Biochemist: The target is the Listeria UPF0178 protein MAQA_12711.

Target sequence: MPKIIVDADACPVKEEIKSLAQMFHLEVIYVASYNHFGKNRVDEHWIYVDTEKEAADLRIVNVSEKGDIVITQDIGLASMLLSKCTVFSNRGEIYQDEMMTLLLEQRESRAKARRRGEYGKGPKAMTEKDRQIFKQNLEQFLTKLKFLGVDDQ

Starting minibinder: SDEEDEEARKIPMTPALKAKAPRNYRALFRKMQAALAANGGKWGYETIREFEQMLRDHVKEVPRLKRQQ

The two are predicted to dock like this:
């Protein structure tokens, strides 16, 4: 049975993930820094890590196993995981090898702009339509997994 | 049953379509896998920092190749 592992500090779709995990009987693990301590609910499995920038990445890469599903916006973390996991963005896109160079270039371009003091507008707020697109994409993937017999009990 | 276990193992790991990735990224991917294997398949803080440096170095290489078009 694959697990769903959530890079939870900035994840806006936790309710959608929880709902689907319950439907498909999958374990969910939320990984967050201690800056977000107290956001867990009693029926959720949370792992808290130190606030160092690599701490969440380290925990996620080491707790994940071949075939697991990871939800993150972190391009570096996604790059580390592509060899063994399916990695979804918070907007429901699956990271692919062929897009990684472009995404890394965009990350570096934004970092250079920030060093020059050129802050762009923040990311667009998640709409209900955005949340439903994420849910539909993840559900479609989980349904395909089930039909291929990965979770045959 | 053994047949059911064998069928479950046939489910391909996504998203590794290495043959379709750009050649320069495929070289980076091989370097990353070698570094992980040398560390016994476990990530440590040093391994993550090395990996991030490889990603930054990769980005510096790519613009030169693309801009020649």
């Amino acid at each position: 049975m694959p697990k769903i592992i959530v890079d939870a500090d900035a994840c806006p779709v936790k309710e959608e993930i929880k709902s689907l995990a319950q439907m498909f009987h999958l374990e969910v693990i939320y990984v967050a820094s201690y800056n977000h301590f107290g956001k867990n609910r009693v029926d959720e499995h949370w792992i808290y890590v130190d606030t160092e920038k690599e701490a969440a990445d380290l925990r996620i890469v080491n707790v994940s196993e071949k075939g697991d599903i990871v939800i993150t916006q972190d391009i570096g973390l996604a790059s580390m995981l592509l060899s063994k996991c399916t990695v979804f963005s918070n907007r429901g896109e699956i990271y692919q090898d062929e897009m990684m160079t472009l995404l890394l270039e965009q990350r570096e371009s934004r970092a250079k702009a920030r060093r020059r003091g050129e802050y762009g507008k923040g990311p667009k707020a998640m709409t209900e339509k955005d949340r439903q697109i994420f849910k539909q994409n993840l559900e479609q993937f989980l349904t395909k997994l089930k039909f291929l017999g990965v979770d045959d009990q | 049953s053994d047949e059911e276990d064998e069928e479950a193992r046939k489910i391909p790991m996504t998203p590794a379509l290495k043959a379709k990735a750009p050649r320069n990224y495929r070289a980076l991917f091989r370097k990353m896998q070698a570094a992980l294997a040398a560390n016994g398949g476990k990530w440590g803080y040093e391994t993550i920092r090395e990996f991030e440096q490889m990603l930054r170095d990769h980005v510096k290489e790519v613009p030169r190749l693309k801009r020649q078009q």

All structures and binding outcomes here are predictions, with no experimental measurements behind them.

Would Met13Glu/Arg49Gln bind the target any differently from the starting design?

Structural biologist: Yes, more weakly, by prediction. Binder Arg49, on helix 3, forms a salt bridge with target Glu54, while loop residue Met13 has no consistent partner. The candidate cannot be placed reliably on the target. Losing the charge pair is a plausible cause, but the mutations' effects cannot be separated. The starting design remains the current lead.

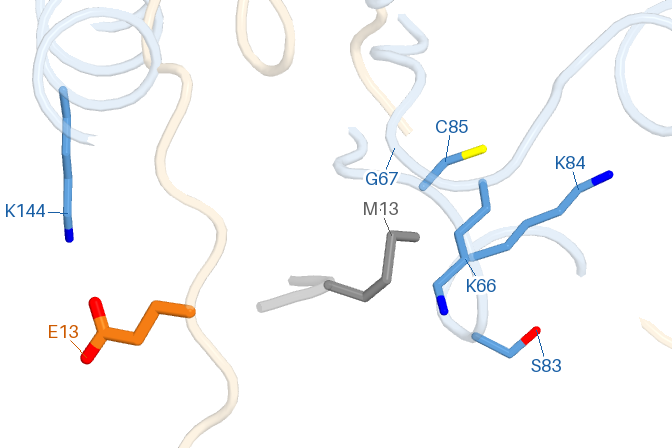
Met13Glu overlaid on the earlier pose near target Ser83, Lys84 and Cys85, with the old side chain gray, the new one orange and target residues blue. Each close-up shows one of several predicted models, with close polar atoms joined by dashes; the discussion ignores those that don't recur across predictions.

Biochemist: True or false: Pro63Trp would boost affinity.

Structural biologist: True, predicted affinity rises sharply. Binder Pro63, in helix 3, makes no lasting contact. Tryptophan lies against target Glu105, Glu108 and Lys112 and hydrogen-bonds to Glu105. Its broad ring probably suits the carbon stems of those charged side chains, and removing proline may also steady the helix. This becomes the current lead.

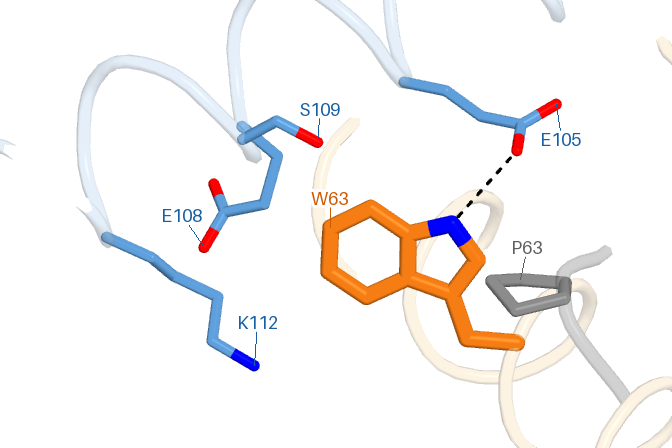
Pro63Trp beside target Glu105, Glu108, Ser109 and Lys112.

Biochemist: Summarise what Glu52Met does to binding.

Structural biologist: Greatly reduced binding is predicted. Binder Glu52, on helix 3, sits near the like charges of target Asp57 and Asp74, yet forms a salt bridge with target Arg107. With methionine, no dependable binding arrangement emerges. I infer that the bridge outweighs the repulsion, and Glu52 stays.

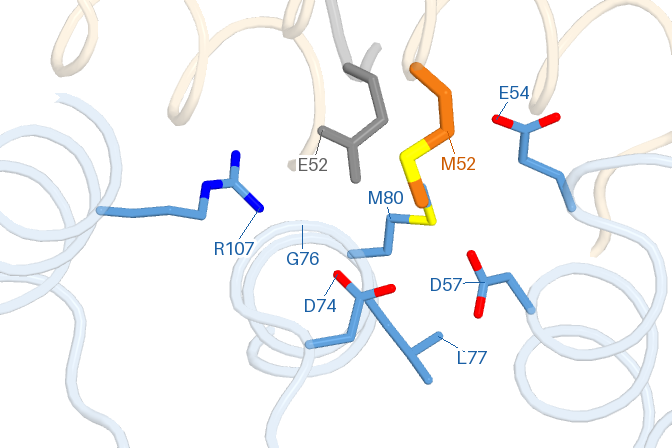
Glu52Met among target residues including Asp57, Asp74, Met80 and Arg107.

Biochemist: Is Arg49Glu/Val62Ser a stronger or weaker binder than the current lead?

Structural biologist: Much weaker, as modelled, so it is dropped. In the lead, binder Arg49 pairs with target Glu54, and binder Val62 rests on target Thr101. The candidate's placement is uncertain. Glutamate could repel Glu54, and serine offers less nonpolar surface, so either or both could be responsible.

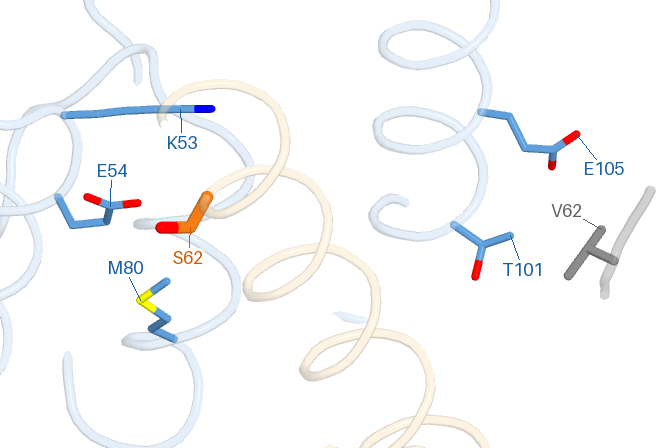
Val62Ser overlaid on the earlier pose, with target Lys53, Glu54, Met80, Thr101 and Glu105.

Biochemist: Would Met32Phe/Trp43Ala bind any differently from the current lead?

Structural biologist: Yes, it is expected to bind more strongly. Binder Trp43 reaches from a loop to target Val61 and Met80. Alanine gives that up but keeps the backbone hydrogen bond to target Asn62. Phe32 now covers the same hydrophobic patch from helix 2, where methionine has no regular contact. Binder Ala21, Tyr25 and Gln33 also pick up contacts with target Thr101, Asp97 and Ser83, respectively. Relocating the aromatic ring may seat helix 2 better, though neither mutation can be credited alone. Both carry forward.

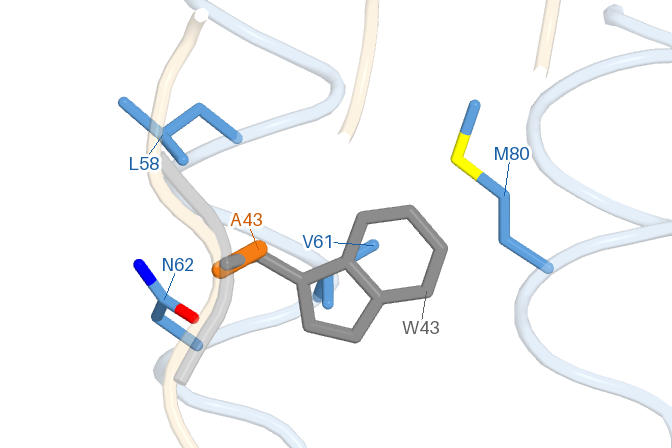
Trp43Ala beside target Leu58, Val61, Asn62 and Met80.

Biochemist: True or false: Met13Leu would raise affinity.

Structural biologist: False; computed affinity goes down. Binder Met13 only grazes target Thr101 and Glu105, and leucine holds no contact. On helix 1, binder Asp2 and Asp5 lose their salt bridges to target Lys112. The loop may help position that helix, since the local contacts explain little. Met13 stays.

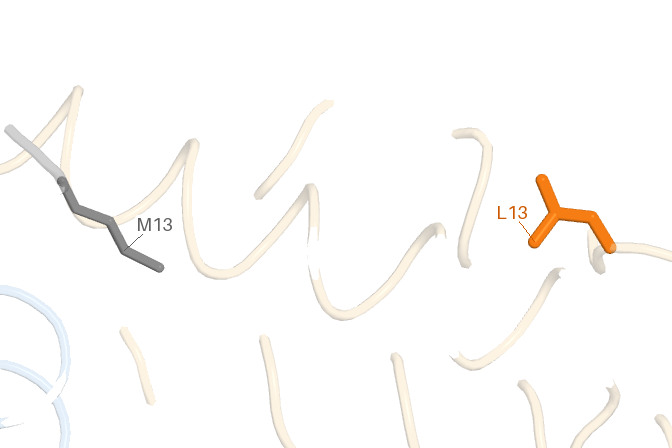
Met13Leu, with the earlier binder overlaid on the new pose and no target residue near enough to draw.

Biochemist: What is the binding consequence of Glu6Asn/Arg26Val?

Structural biologist: Reduced binding, in the prediction. Binder Glu6, on helix 1, hydrogen-bonds to target Ser109, and Arg26, on helix 2, lies against target Asp97 in a salt bridge. Neither replacement engages the target consistently, and the bridges to target Lys112 vanish again. Any of these losses could contribute, and neither mutation is kept.

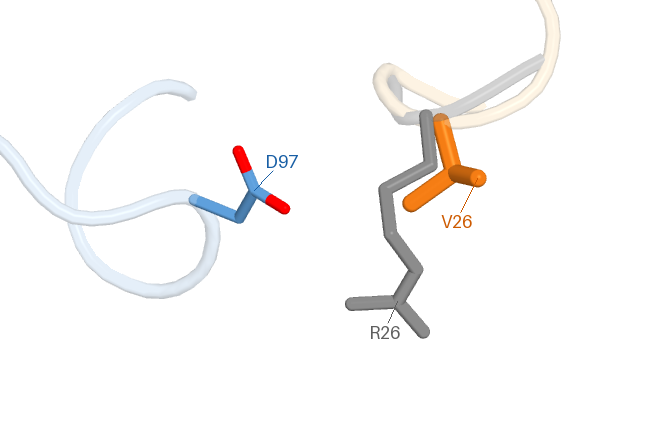
Arg26Val beside target Asp97.

Biochemist: Is Arg26Lys stronger or weaker than the current lead?

Structural biologist: Weaker, by prediction. Lysine preserves the salt bridge to target Asp97 but not the packing against it, and binder Tyr25 loses touch with Asp97 too. Charge alone seems insufficient; arginine's flat guanidinium group may supply a closer fit. Arg26 stays.

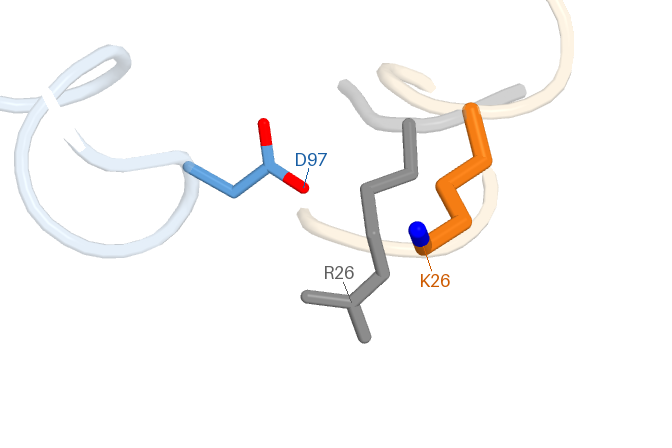
Arg26Lys beside target Asp97.

Biochemist: Would Val59Thr change how the binder holds the target?

Structural biologist: Yes, it is modelled to bind far more weakly. Binder Val59, on helix 3, nestles against target Leu104, Glu105 and Glu108, whereas threonine retains only Glu108. The shapes are similar, but a hydroxyl replaces a methyl, probably a poor trade beside leucine, where it could lose water without gaining a hydrogen bond. The lead keeps valine.

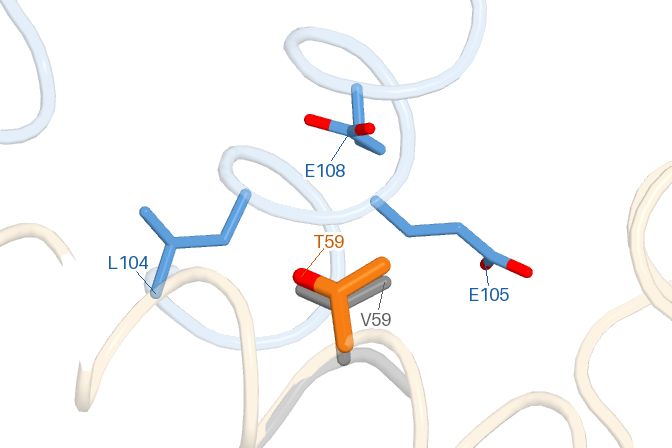
Val59Thr beside target Leu104, Glu105 and Glu108.

Biochemist: True or false: Phe29Val would boost affinity.

Structural biologist: True, predicted affinity goes up. Binder Phe29, on helix 2, presses against target Ser83, while valine merely brushes target Ser79 and Ser83. Those contacts don't explain the gain, though a smaller side chain might let its neighbours settle closer. This candidate becomes the current lead.

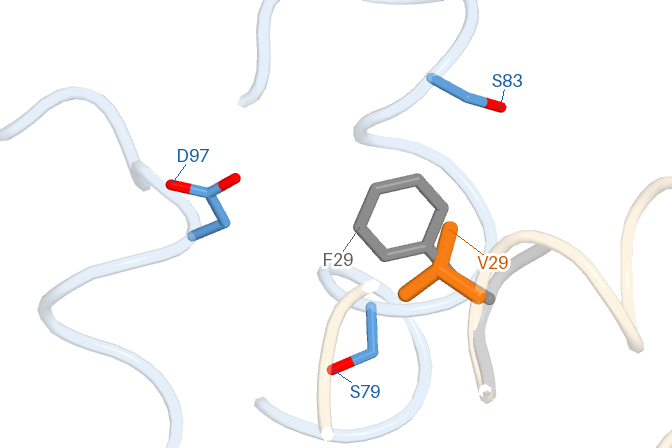
Phe29Val with target Ser79, Ser83 and Asp97.

Biochemist: Summarise the effect of Arg9Asn.

Structural biologist: Essentially unaltered binding is predicted. Binder Arg9, on helix 1, leans on target Glu105 and hydrogen-bonds to target Ser109. The shorter asparagine scarcely reaches either, and binder Asp2 loses its bridge to target Arg116. These contacts appear dispensable, and the lead is unchanged.

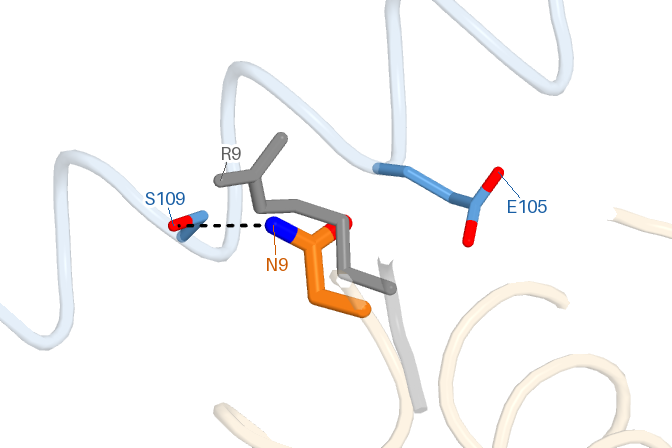
Arg9Asn beside target Glu105 and Ser109.

Biochemist: Is Glu52Leu/Leu55Asp a stronger or weaker binder than the current lead?

Structural biologist: Weaker, as computed. Binder Leu52 touches target Glu54 and Gly76 but forfeits the Arg107 salt bridge. A helical turn away, binder Leu55 sits against target Ser79 and Leu104; aspartate hydrogen-bonds to the serine but puts a charge against the leucine. Elsewhere in the binder, Asp2 and Ile48 gain packing while Ala21 and Tyr25 lose some. The missing bridge and a partly buried charge are both plausible costs. Neither mutation is kept.

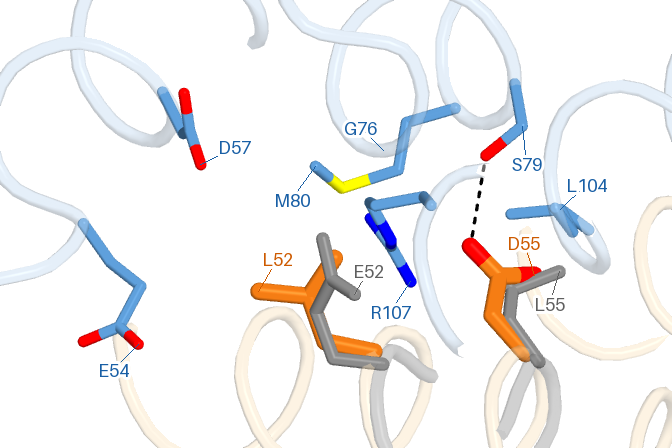
Glu52Leu/Leu55Asp among target residues including Glu54, Gly76, Ser79, Leu104 and Arg107.

Biochemist: Would Lys42Leu bind any differently?

Structural biologist: No, essentially no differently in the prediction. Binder Lys42, in a loop, rests on target Asn62 and hydrogen-bonds to its backbone. Leucine keeps only the packing, suggesting that this hydrogen bond adds little. The current lead stands.

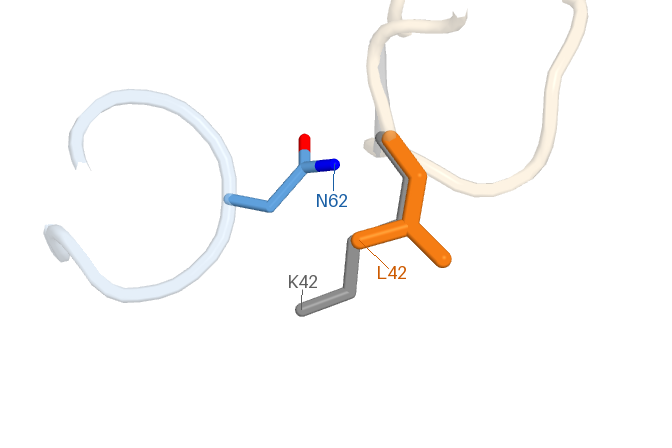
Lys42Leu beside target Asn62.

Biochemist: True or false: Lys42His would increase affinity.

Structural biologist: False; expected affinity stays about level. Histidine likewise touches target Asn62 without bonding to its backbone. A ring apparently serves as well as a chain here, and the lead retains lysine.

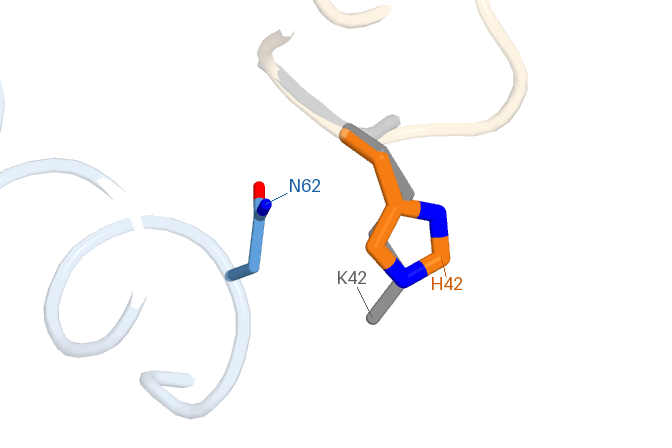
Lys42His beside target Asn62.

Biochemist: Sum up what Lys66Arg does to binding.

Structural biologist: Practically unaltered binding, as modelled. Either residue, near the end of binder helix 3, forms a salt bridge with target Glu105, so the shared positive charge seems sufficient. Binder Arg9 adds packing against target Ser109 without evident benefit. The mutation is not carried forward.

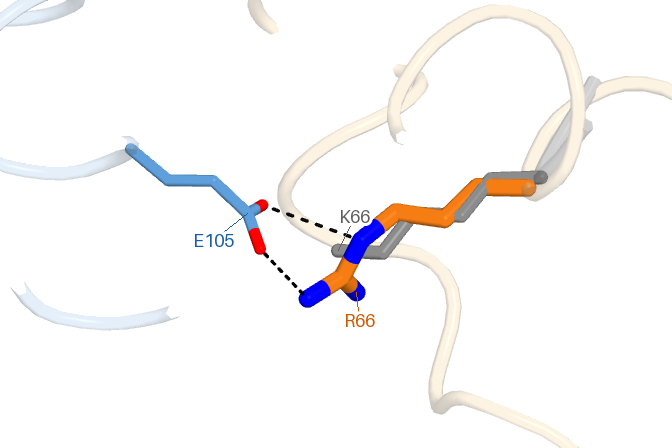
Lys66Arg beside target Glu105.

Biochemist: Is Arg9Met stronger or weaker than the current lead?

Structural biologist: Neither; it is predicted to be about on par. Methionine lies along target Glu105, Gln106 and Ser109, giving up the hydrogen bond to Ser109. Target Arg116 switches its salt bridge from binder Asp2 to Glu6. The exchanges may balance or simply matter little, and the lead stands.

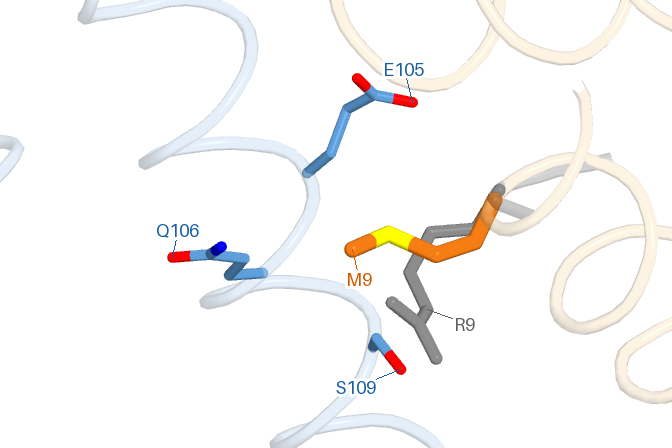
Arg9Met beside target Glu105, Gln106 and Ser109.

Biochemist: Would Lys42Glu/Lys66Arg bind any differently from the current lead?

Structural biologist: No, computed binding is much the same. Binder Glu42 still touches target Asn62, without the hydrogen bond, and binder Arg66 keeps the bridge to target Glu105. Binder Asp2 gains packing against target Lys112, while Arg9 trades its hydrogen bond to target Ser109 for packing. Even charge reversal seems tolerated at position 42, but neither mutation is adopted.

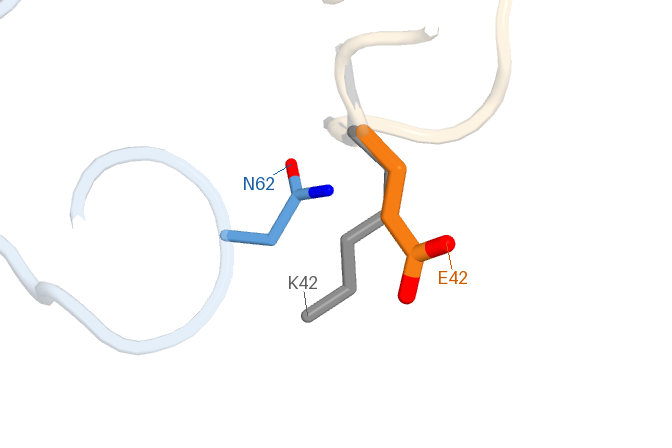
Lys42Glu beside target Asn62.

Biochemist: Which design ranks best overall?

Structural biologist: The one carrying Phe29Val/Met32Phe/Trp43Ala/Pro63Trp. It is predicted to bind far better than the start, with a confidently modelled interface.

Its sequence: SDEEDEEARKIPMTPALKAKAPRNYRALVRKFQAALAANGGKAGYETIREFEQMLRDHVKEVWRLKRQQ

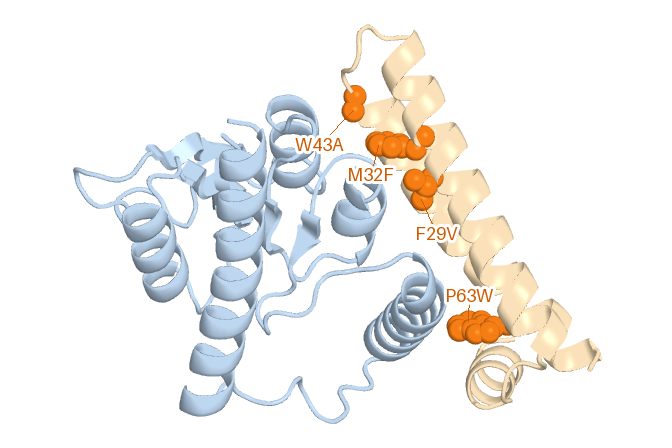
The whole final complex, with the target pale blue, the binder pale orange and side chains that differ from the start as orange spheres.

Biochemist: What does this target want from a binder?

Structural biologist: The predictions favor a largely nonpolar face on helix 3. Binder Tyr45, Ile48, Phe51 and Leu55 cover a surface including target Leu58, Met80 and Leu104, though none is varied alone. The evidence is clearest for nonpolar Val59 beside target Leu104, and for the large ring of Trp63 across target Glu105, Glu108 and Lys112. On helix 2, where Tyr25 makes broad contact, they favor a smaller residue at 29 and Phe32 against target Met80, combined with Ala43 in the loop.

Around that face, they favor matched charges: binder Glu52 with target Arg107, Arg26 with target Asp97, lysine or arginine at 66 with target Glu105, and probably the helix 1 aspartates with target Lys112. Binder positions 9 and 42 accept varied side chains.

They argue against proline at 63, a hydroxyl at 59, lysine at 26, leucine at 13 and nonpolar replacements for Glu52. Replacing Arg49 or putting a charge at 55 also looks risky, although that rests only on paired mutations.